# Binder substitutions against the respiratory nitrate reductase delta chain

The target is the respiratory nitrate reductase delta chain from Lactobacillales.

Target sequence: MIKIERVNQLRPGFVYFAHWLDYPDDELRQSTLVADFERDYPQTPQKAAFSAWLTQQQQKSLLTLQQEYANLFDLNKRFTLYLSYYRYQDSRERGQLLAKLKMLYEMFGVAIDGNELADYLPLMLEFLTYGNWQQDPRQQDIALVFQVIEDGTYHILQNQGEYAHEPYLHLVRLLRQELRSCVMTQQEVS

Starting binder: SRISSGLDFYEIRLIFIKIKDEMEKSDLSDEEKKEFKEKLFEVIREVRQDEKEIRKIFRSFFKKFR

Here is the predicted structure of the unmutated complex.
């Protein structure tokens, strides 16, 4: 069960998190980006940590950011941002989930433009930004996106090992912690 | 719309990982392995940069329709 009102409150951040979790570009180092995020994103338990993360990353060259990203996500089989891989690997079940995600995106008025897979974390966060779910009586169906993100980020962090201090894994941890406020907890149920 | 034809980065990543694993198992010296990995990183950067240039044209992963 998703707290739709909470998702709506956090939604201004999802385009920022999608950008920060995608392959680094020059725009990640724009001097106004921290201030833009702080203006657009509400006060949350994780907001200051998000801002600090971006501030620290902006002290690095673009080449360094790209090397850190690729070393962690593009050359390391332990970590991927194709989130359904951890549970399903390359099974038929993953293919069914990818198809279900694509149908969900189309149900809310957007379609993947290009060859990217539906379970790529930055793409999933962009869907939460741009999909037309906010006024739709089926809006609870976006729970599938939160389920995939929760499961995938859980596995990323369980696999962290000697990589526990990597900045991009810290960002994943912050995102996971923040998104928990969008889902009913056992305490809120009871 | 202009679509990046035939390029699925998930599959390209699997190729890069396989290449890295084969290089690590080779009898190359540590210095040669380091140089190979740096070259592989340059190739990854070029592929990733091309993907991002195409996305800038379309402004996102998604197109909208009615």
């Amino acid at each position: 069960m998703i707290k739709i009102e909470r998702v709506n409150q956090l939604r201004p951040g999802f385009v920022y998190f999608a950008h920060w979790l995608d392959y680094p570009d020059d725009e990640l180092r724009q001097s106004t980006l921290v201030a833009d995020f702080e203006r657009d994103y509400p006060q949350t338990p994780q907001k200051a940590a998000f801002s600090a993360w971006l501030t620290q990353q902006q002290q690095k060259s673009l080449l360094t950011l790209q090397q850190e990203y690729a070393n962690l996500f593009d050359l390391n089989k332990r970590f991927t941002l194709y989130l359904s891989y951890y549970r399903y690997q390359d099974s038929r079940e993953r293919g069914q989930l990818l198809a279900k995600l694509k149908m969900l995106y189309e149900m809310f008025g957007v379609a993947i433009d290009g060859n990217e897979l539906a379970d790529y974390l930055p793409l999933m966060l962009e869907f939460l930004t741009y999909g037309n779910w906010q006024q739709d009586p089926r809006q609870q169906d976006i729970a599938l996106v939160f389920q995939v993100i929760e499961d995938g980020t859980y596995h990323i962090l369980q696999n962290q090992g000697e990589y526990a201090h990597e900045p991009y894994l810290h960002l994943v941890r912050l995102l996971r912690q923040e998104l928990r406020s969008c889902v009913m907890t056992q305490q809120e149920v009871s | 719309s202009r679509i990046s034809s035939g390029l699925d980065f998930y599959e390209i990543r699997l190729i890069f990982i396989k290449i890295k694993d084969e290089m690590e198992k080779s009898d190359l010296s540590d210095e040669e392995k380091k140089e190979f990995k740096e070259k592989l990183f340059e190739v990854i950067r070029e592929v990733r940069q091309d993907e991002k240039e195409i996305r800038k044209i379309f402004r996102s992963f998604f197109k909208k329709f009615r």

All structures and binding outcomes here are predictions, with no measurements behind them.

## 1. F61H

Binder loop residue F61 packs against target E116, Y120, P122, L123 and E126, and its backbone hydrogen-bonds to D113 and E126. With histidine here, predicted binding is improved, and this variant becomes the baseline. The pose shifts and H61 holds no steady contact, so the gain may arise elsewhere, perhaps from binder R48's new hydrogen bond to target Y120.

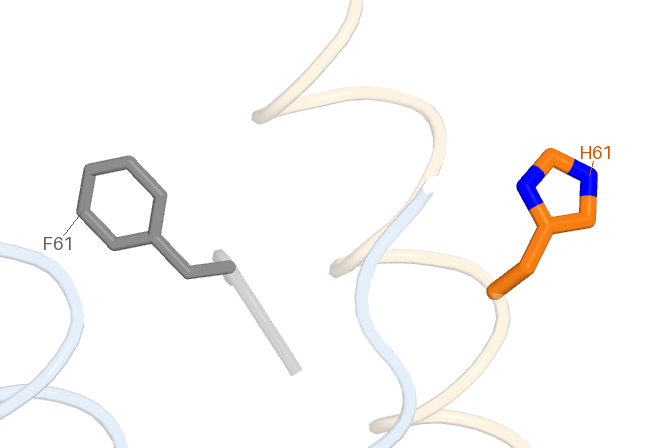
F61H, with the old binder overlaid on the new pose: old side chain gray, new orange, and no target residues (otherwise blue) near enough to draw. Dashes in these pictures mark polar contacts in a single prediction; a bond that most other predictions lack is treated as absent in the text.

## 2. F62L

In the binder's short strand, F62 now touches only target A111. Leucine leaves predicted binding unchanged. It keeps that contact, which apparently needs no aromatic ring. The baseline retains F62.

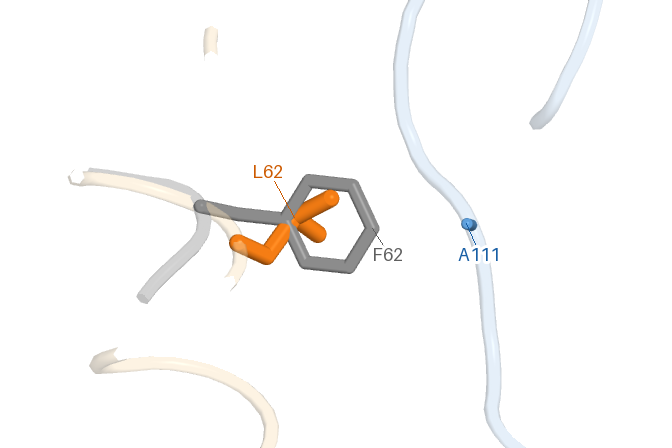
F62L beside target A111.

## 3. D8S and I54M

Neither loop residue D8 nor I54, in helix 2, steadily touches the target. Computed binding goes up, and both substitutions enter the baseline. S8 packs against target N115 and L117, M54 grazes D113, and binder Y10 gains hydrogen bonds to Y82 and D90. Shedding a negative charge near an acidic surface may help, though neither substitution is tested alone.

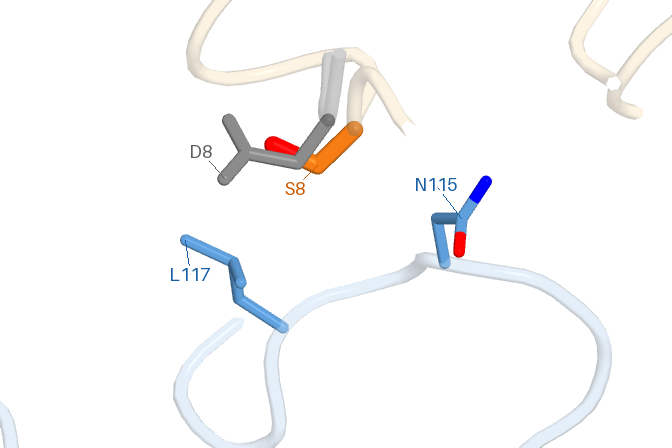
D8S with target N115 and L117.

## 4. F9Y, K20Q, R48P and R59K

Binder F9 rests on target D74 and K20 on L75. R48 touches Y23, forms a salt bridge with D74 and hydrogen-bonds to Y120, while R59 pairs with E126 and touches Y130. The predicted loss is large, and the variant is discarded. No reliable pose emerges. Proline is a plausible culprit, since it removes R48's charge and tends to break helices.

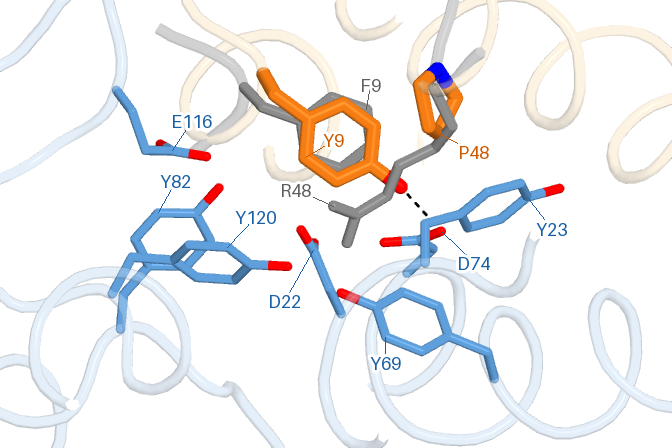
R48P and F9Y amid target residues including Y23, D74 and Y120.

## 5. I3L, Y10N, I17Q and R48V

The binder's I3 backbone hydrogen-bonds to target N115. In helix 1, Y10 lies among target Y82, Y85, D90, R94 and L117, hydrogen-bonding to D90 and R94, and I17 covers L75 and K77. R48 pairs with D74.

Computed binding goes down sharply. Q17 adds a hydrogen bond to target N76, but L3 loses contact, N10 reaches only Y82 and L117, and V48 only Y23. The pose shifts and binder R13 loses three hydrogen bonds. The shorter side chains probably cannot reach their former polar partners.

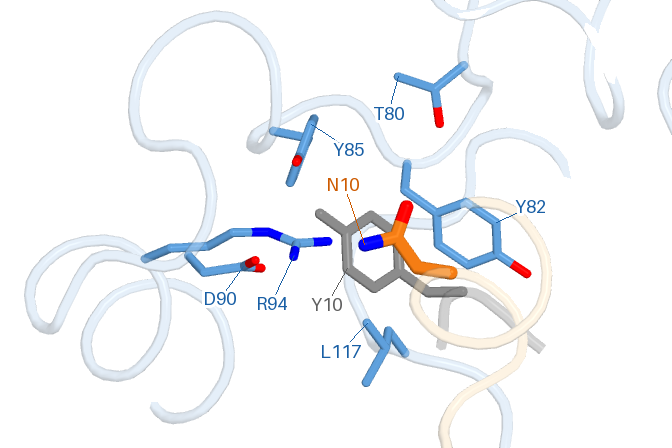
Y10N near target Y82, Y85, D90, R94 and L117.

## 6. R13T, I17M, R59K and F62L

Binder R13 hydrogen-bonds to the backbone of target F73, N76 and F79. I17 touches L75 and K77, R59 pairs with E126, and F62 meets A111. Predicted binding is reduced. M17 spreads over target residues 74–77, K59 keeps the salt bridge and L62 moves to Y130, but T13 merely touches D74. The likeliest cost is the loss of arginine's long, multiple-donor side chain.

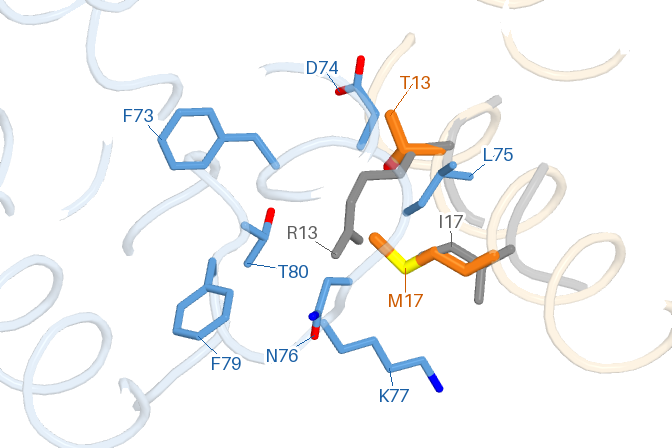
I17M and R13T along target F73 to K77, F79 and T80.

## 7. R45L, K52R, R55Q and F62Y

On helix 2, R45 packs against target Y23 and Q66, and K52 forms salt bridges with D22 and D25. Binder R55 also pairs with D22, and F62 touches A111. A large predicted loss follows. L45 keeps only Q66, and the other three lose steady contact. Removing two positive charges may weaken attraction to the acidic patch, and even the charge-preserving R52 fails to engage it.

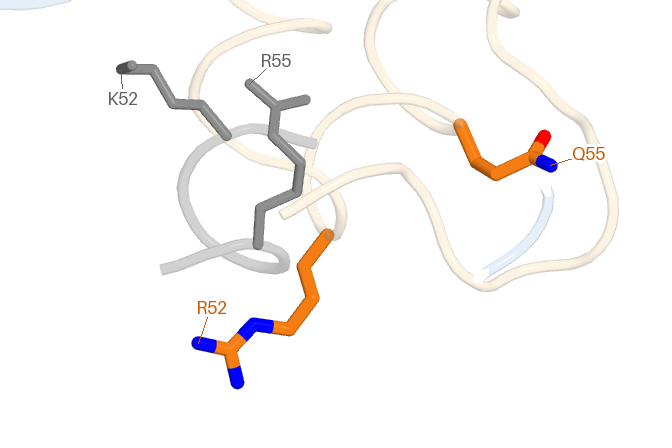
K52R and R55Q, with the old binder overlaid on the new pose and no target residue near enough to draw.

## 8. K37R, R45S, K52F and F62M

Binder K37 hydrogen-bonds to target N71, R45 touches Y23 and Q66, K52 pairs with D22 and D25, and F62 meets A111. Predicted binding is greatly reduced. R37 disengages, S45 only brushes Y23, and M62 moves to V110 and Y130. F52 lies against D25 but cannot offset its charge, probably a poor exchange.

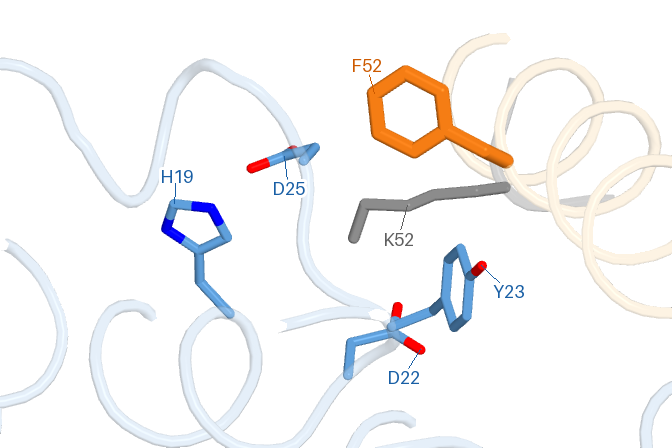
K52F facing target H19, D22, Y23 and D25.

## 9. K20H

Binder K20, in helix 1, packs against target L75. With histidine, computed binding holds level, and the baseline stays. H20 makes the same contact, suggesting that lysine's charge matters little here.

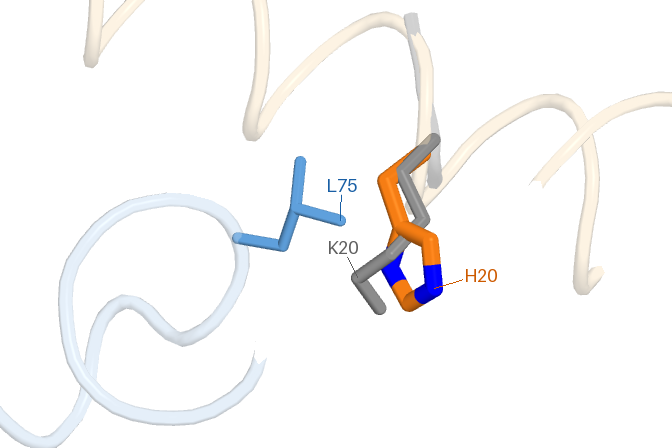
K20H against target L75.

## 10. F16N

Binder F16, also in helix 1, only grazes target D74 and L75. Asparagine brings a predicted loss. N16 still brushes L75, so the contacts explain little. The phenyl ring may instead support the binder's own fold.

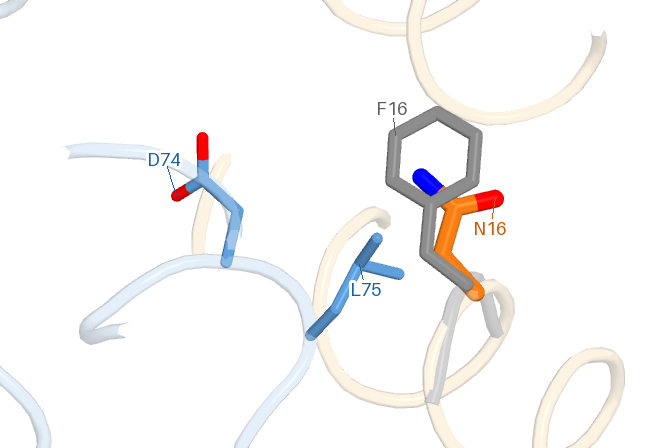
F16N near target D74 and L75.

## 11. Y10E, I17V, K20Y and R48Y

Binder Y10 hydrogen-bonds to target D90 and R94, I17 and K20 share L75, and R48 pairs with D74. Computed binding goes down. V17 and Y20 keep L75, while Y48 replaces the salt bridge with a hydrogen bond. E10 pairs with R94 but also sits near D90, where repulsion may cancel the benefit.

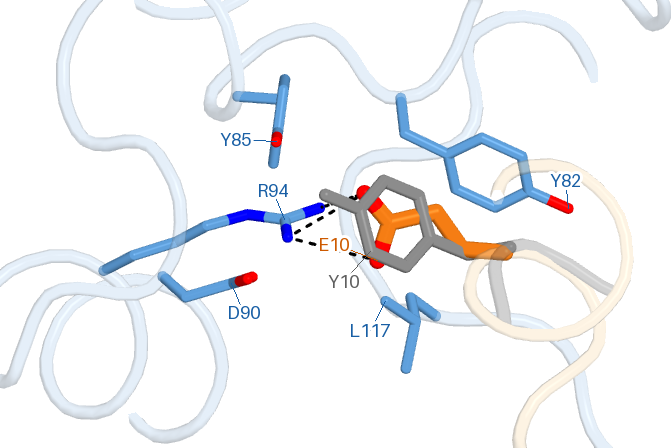
Y10E with target Y82, Y85, D90, R94 and L117.

## 12. G6Y, L7T, R13Y and R48W

Binder loop residues G6 and L7 skim target N115, R13 bonds to three backbone sites, and R48 pairs with D74. Predicted binding is much reduced. Y6 has no steady partner and T7 still skims N115. Y13 hydrogen-bonds to N76 and T80, and W48 to D74, yet these neutral rings seem poor replacements for two positive charges around that aspartate.

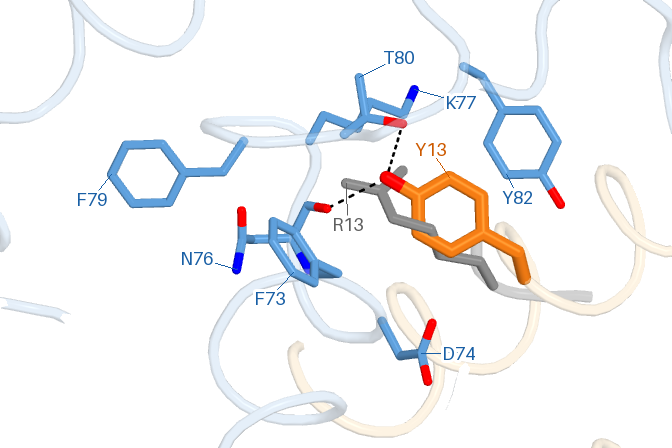
R13Y among target F73, D74, N76, K77, F79, T80 and Y82.

## 13. L7K

Binder L7 makes only glancing contact with target N115. Predicted binding is unchanged with lysine, which is not kept. K7 is equally peripheral, probably explaining the tolerance.

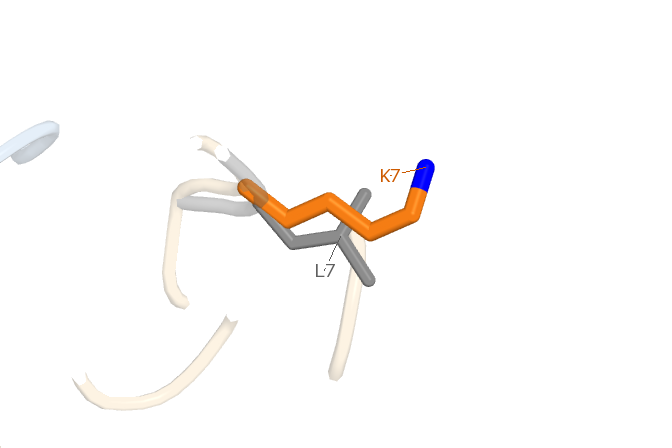
L7K, with no target residue near enough to draw.

## 14. K20H and F65I

Binder K20 touches target L75, while F65, near the C-terminus, brushes N132. There is no clear predicted gain or loss, and the baseline stands. H20 keeps L75, and I65 packs on E106, G109, V110 and A111, with a backbone hydrogen bond to G109. Binder K52 loses its salt bridge to D22, which may offset the added contacts.

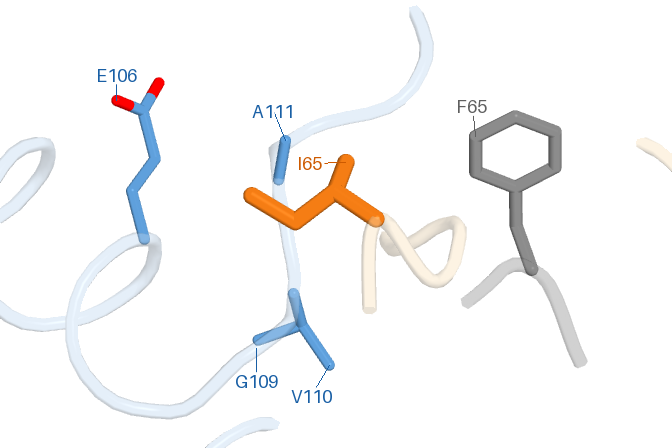
F65I with target E106, G109, V110 and A111, the old binder overlaid on the new pose.

## 15. Y10M and R45M

Binder Y10 combines ring packing with hydrogen bonds to target D90 and R94, and R45 lies on Y23 and Q66. The two methionines give a large predicted loss. The pose shifts, and M45 touches only L63. M10 still packs on Y82, Y85 and L117 but loses the hydrogen bonds, suggesting that hydrophobic bulk may not suffice.

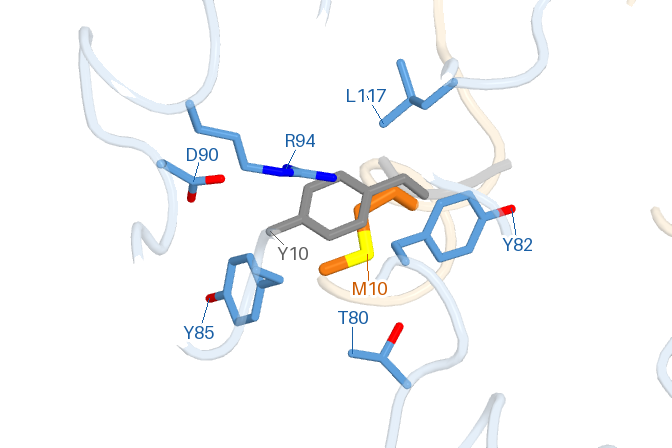
Y10M with target Y82, Y85, D90, R94 and L117.

## 16. S8Y, K20H, M54H and F58H

Binder S8 touches target N115 and L117, K20 touches L75, M54 grazes D113, and loop residue F58 covers A111, I112 and D113. Computed binding goes up, and all four join the baseline.

Y8 extends its packing to target E116 and H20 keeps L75, while H54 and H58 have no steady contact. Binder F9, K56 and S60 gain hydrogen bonds to target N115, D113 and E126, respectively. Both the larger ring at 8 and a resettled C-terminal segment could contribute.

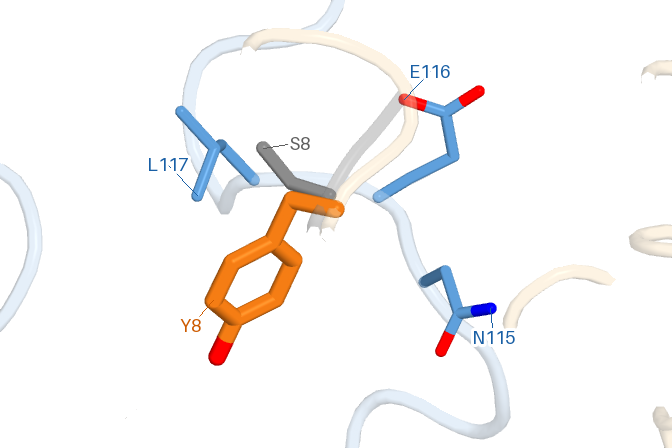
S8Y against target N115, E116 and L117.

## 17. Y8F, R59H, H61I and F65H

Binder Y8 covers target N115 to L117, and R59 skims E27 and E126. H61 now hydrogen-bonds to D22, D113 and E126, while F65 packs on E106, G109 and A111. Predicted binding is reduced. F8 keeps its packing, but H59, I61 and H65 have no steady contacts, so a loosened tail is the likely cause.

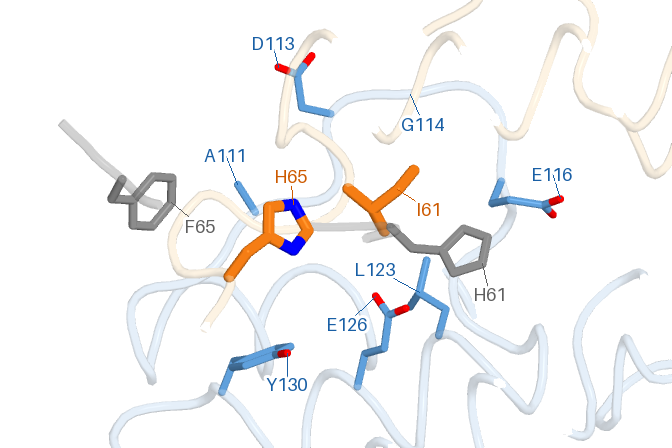
H61I and F65H near target residues including A111, D113, L123 and E126.

## 18. Y10H, L40F, E51D and R59E

Binder Y10 bonds to target D90 and R94, L40 packs on L75, E51 hydrogen-bonds to the N115 backbone, and R59 skims E27 and E126. Computed binding goes down steeply. H10 keeps the bond to R94 but not D90, F40 retains L75, and D51 and E59 disengage. Shorter reach at 10 and 51, and a charge reversal near target glutamates, may all contribute.

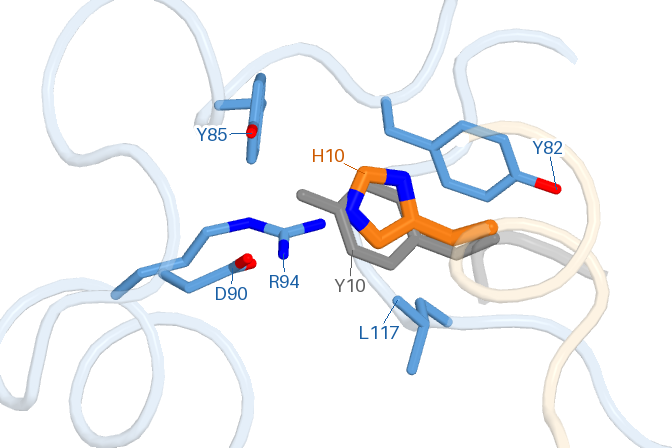
Y10H with target Y82, Y85, D90, R94 and L117.

## The resulting binder

Variant 16 is the best overall, with a large predicted gain over the start and a confidently modelled interface. Its net substitutions are D8Y, K20H, I54H, F58H and F61H.

Final binder: SRISSGLYFYEIRLIFIKIHDEMEKSDLSDEEKKEFKEKLFEVIREVRQDEKEHRKIHRSHFKKFR

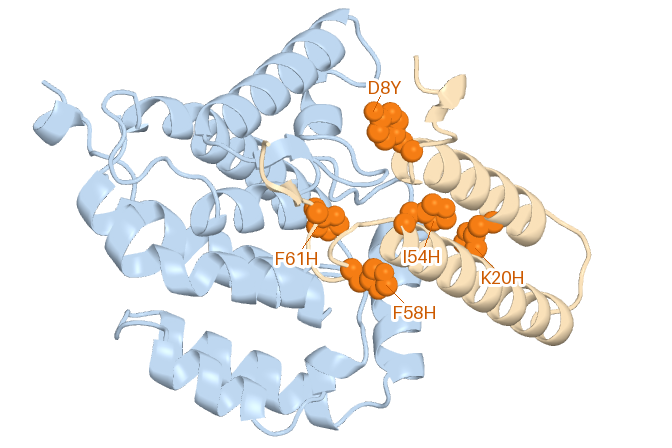
The final complex, with the target pale blue, the binder pale orange and side chains changed from the start as orange spheres.

## What the predictions favor

On helix 1, the predictions favor tyrosine at 10, packing on target Y82 and L117 while bonding to D90 and R94, and arginine at 13, reaching the backbone of F73, N76 and F79. On helix 2, they favor R48 beside target D74, K52 beside D25, and R45 across Y23 and Q66. Every variant replacing one of these five has reduced predicted binding, although each also carries other substitutions.

Nonpolar binder residues I17, L40, F41 and I44 surround target L75. Uncharged side chains suit binder position 8, beside target N115 and L117. In the tail, H61 supplies hydrogen bonds, while F62, K63 and F65 lie along target G109 to D113. Binder positions 7 and 20 tolerate some change, as do 62 and 65 in poses where they make little contact.

The predictions argue against proline in helix 2, asparagine in place of F16, new negative charges near target carboxylates, and trading the interface's long basic side chains for neutral ones.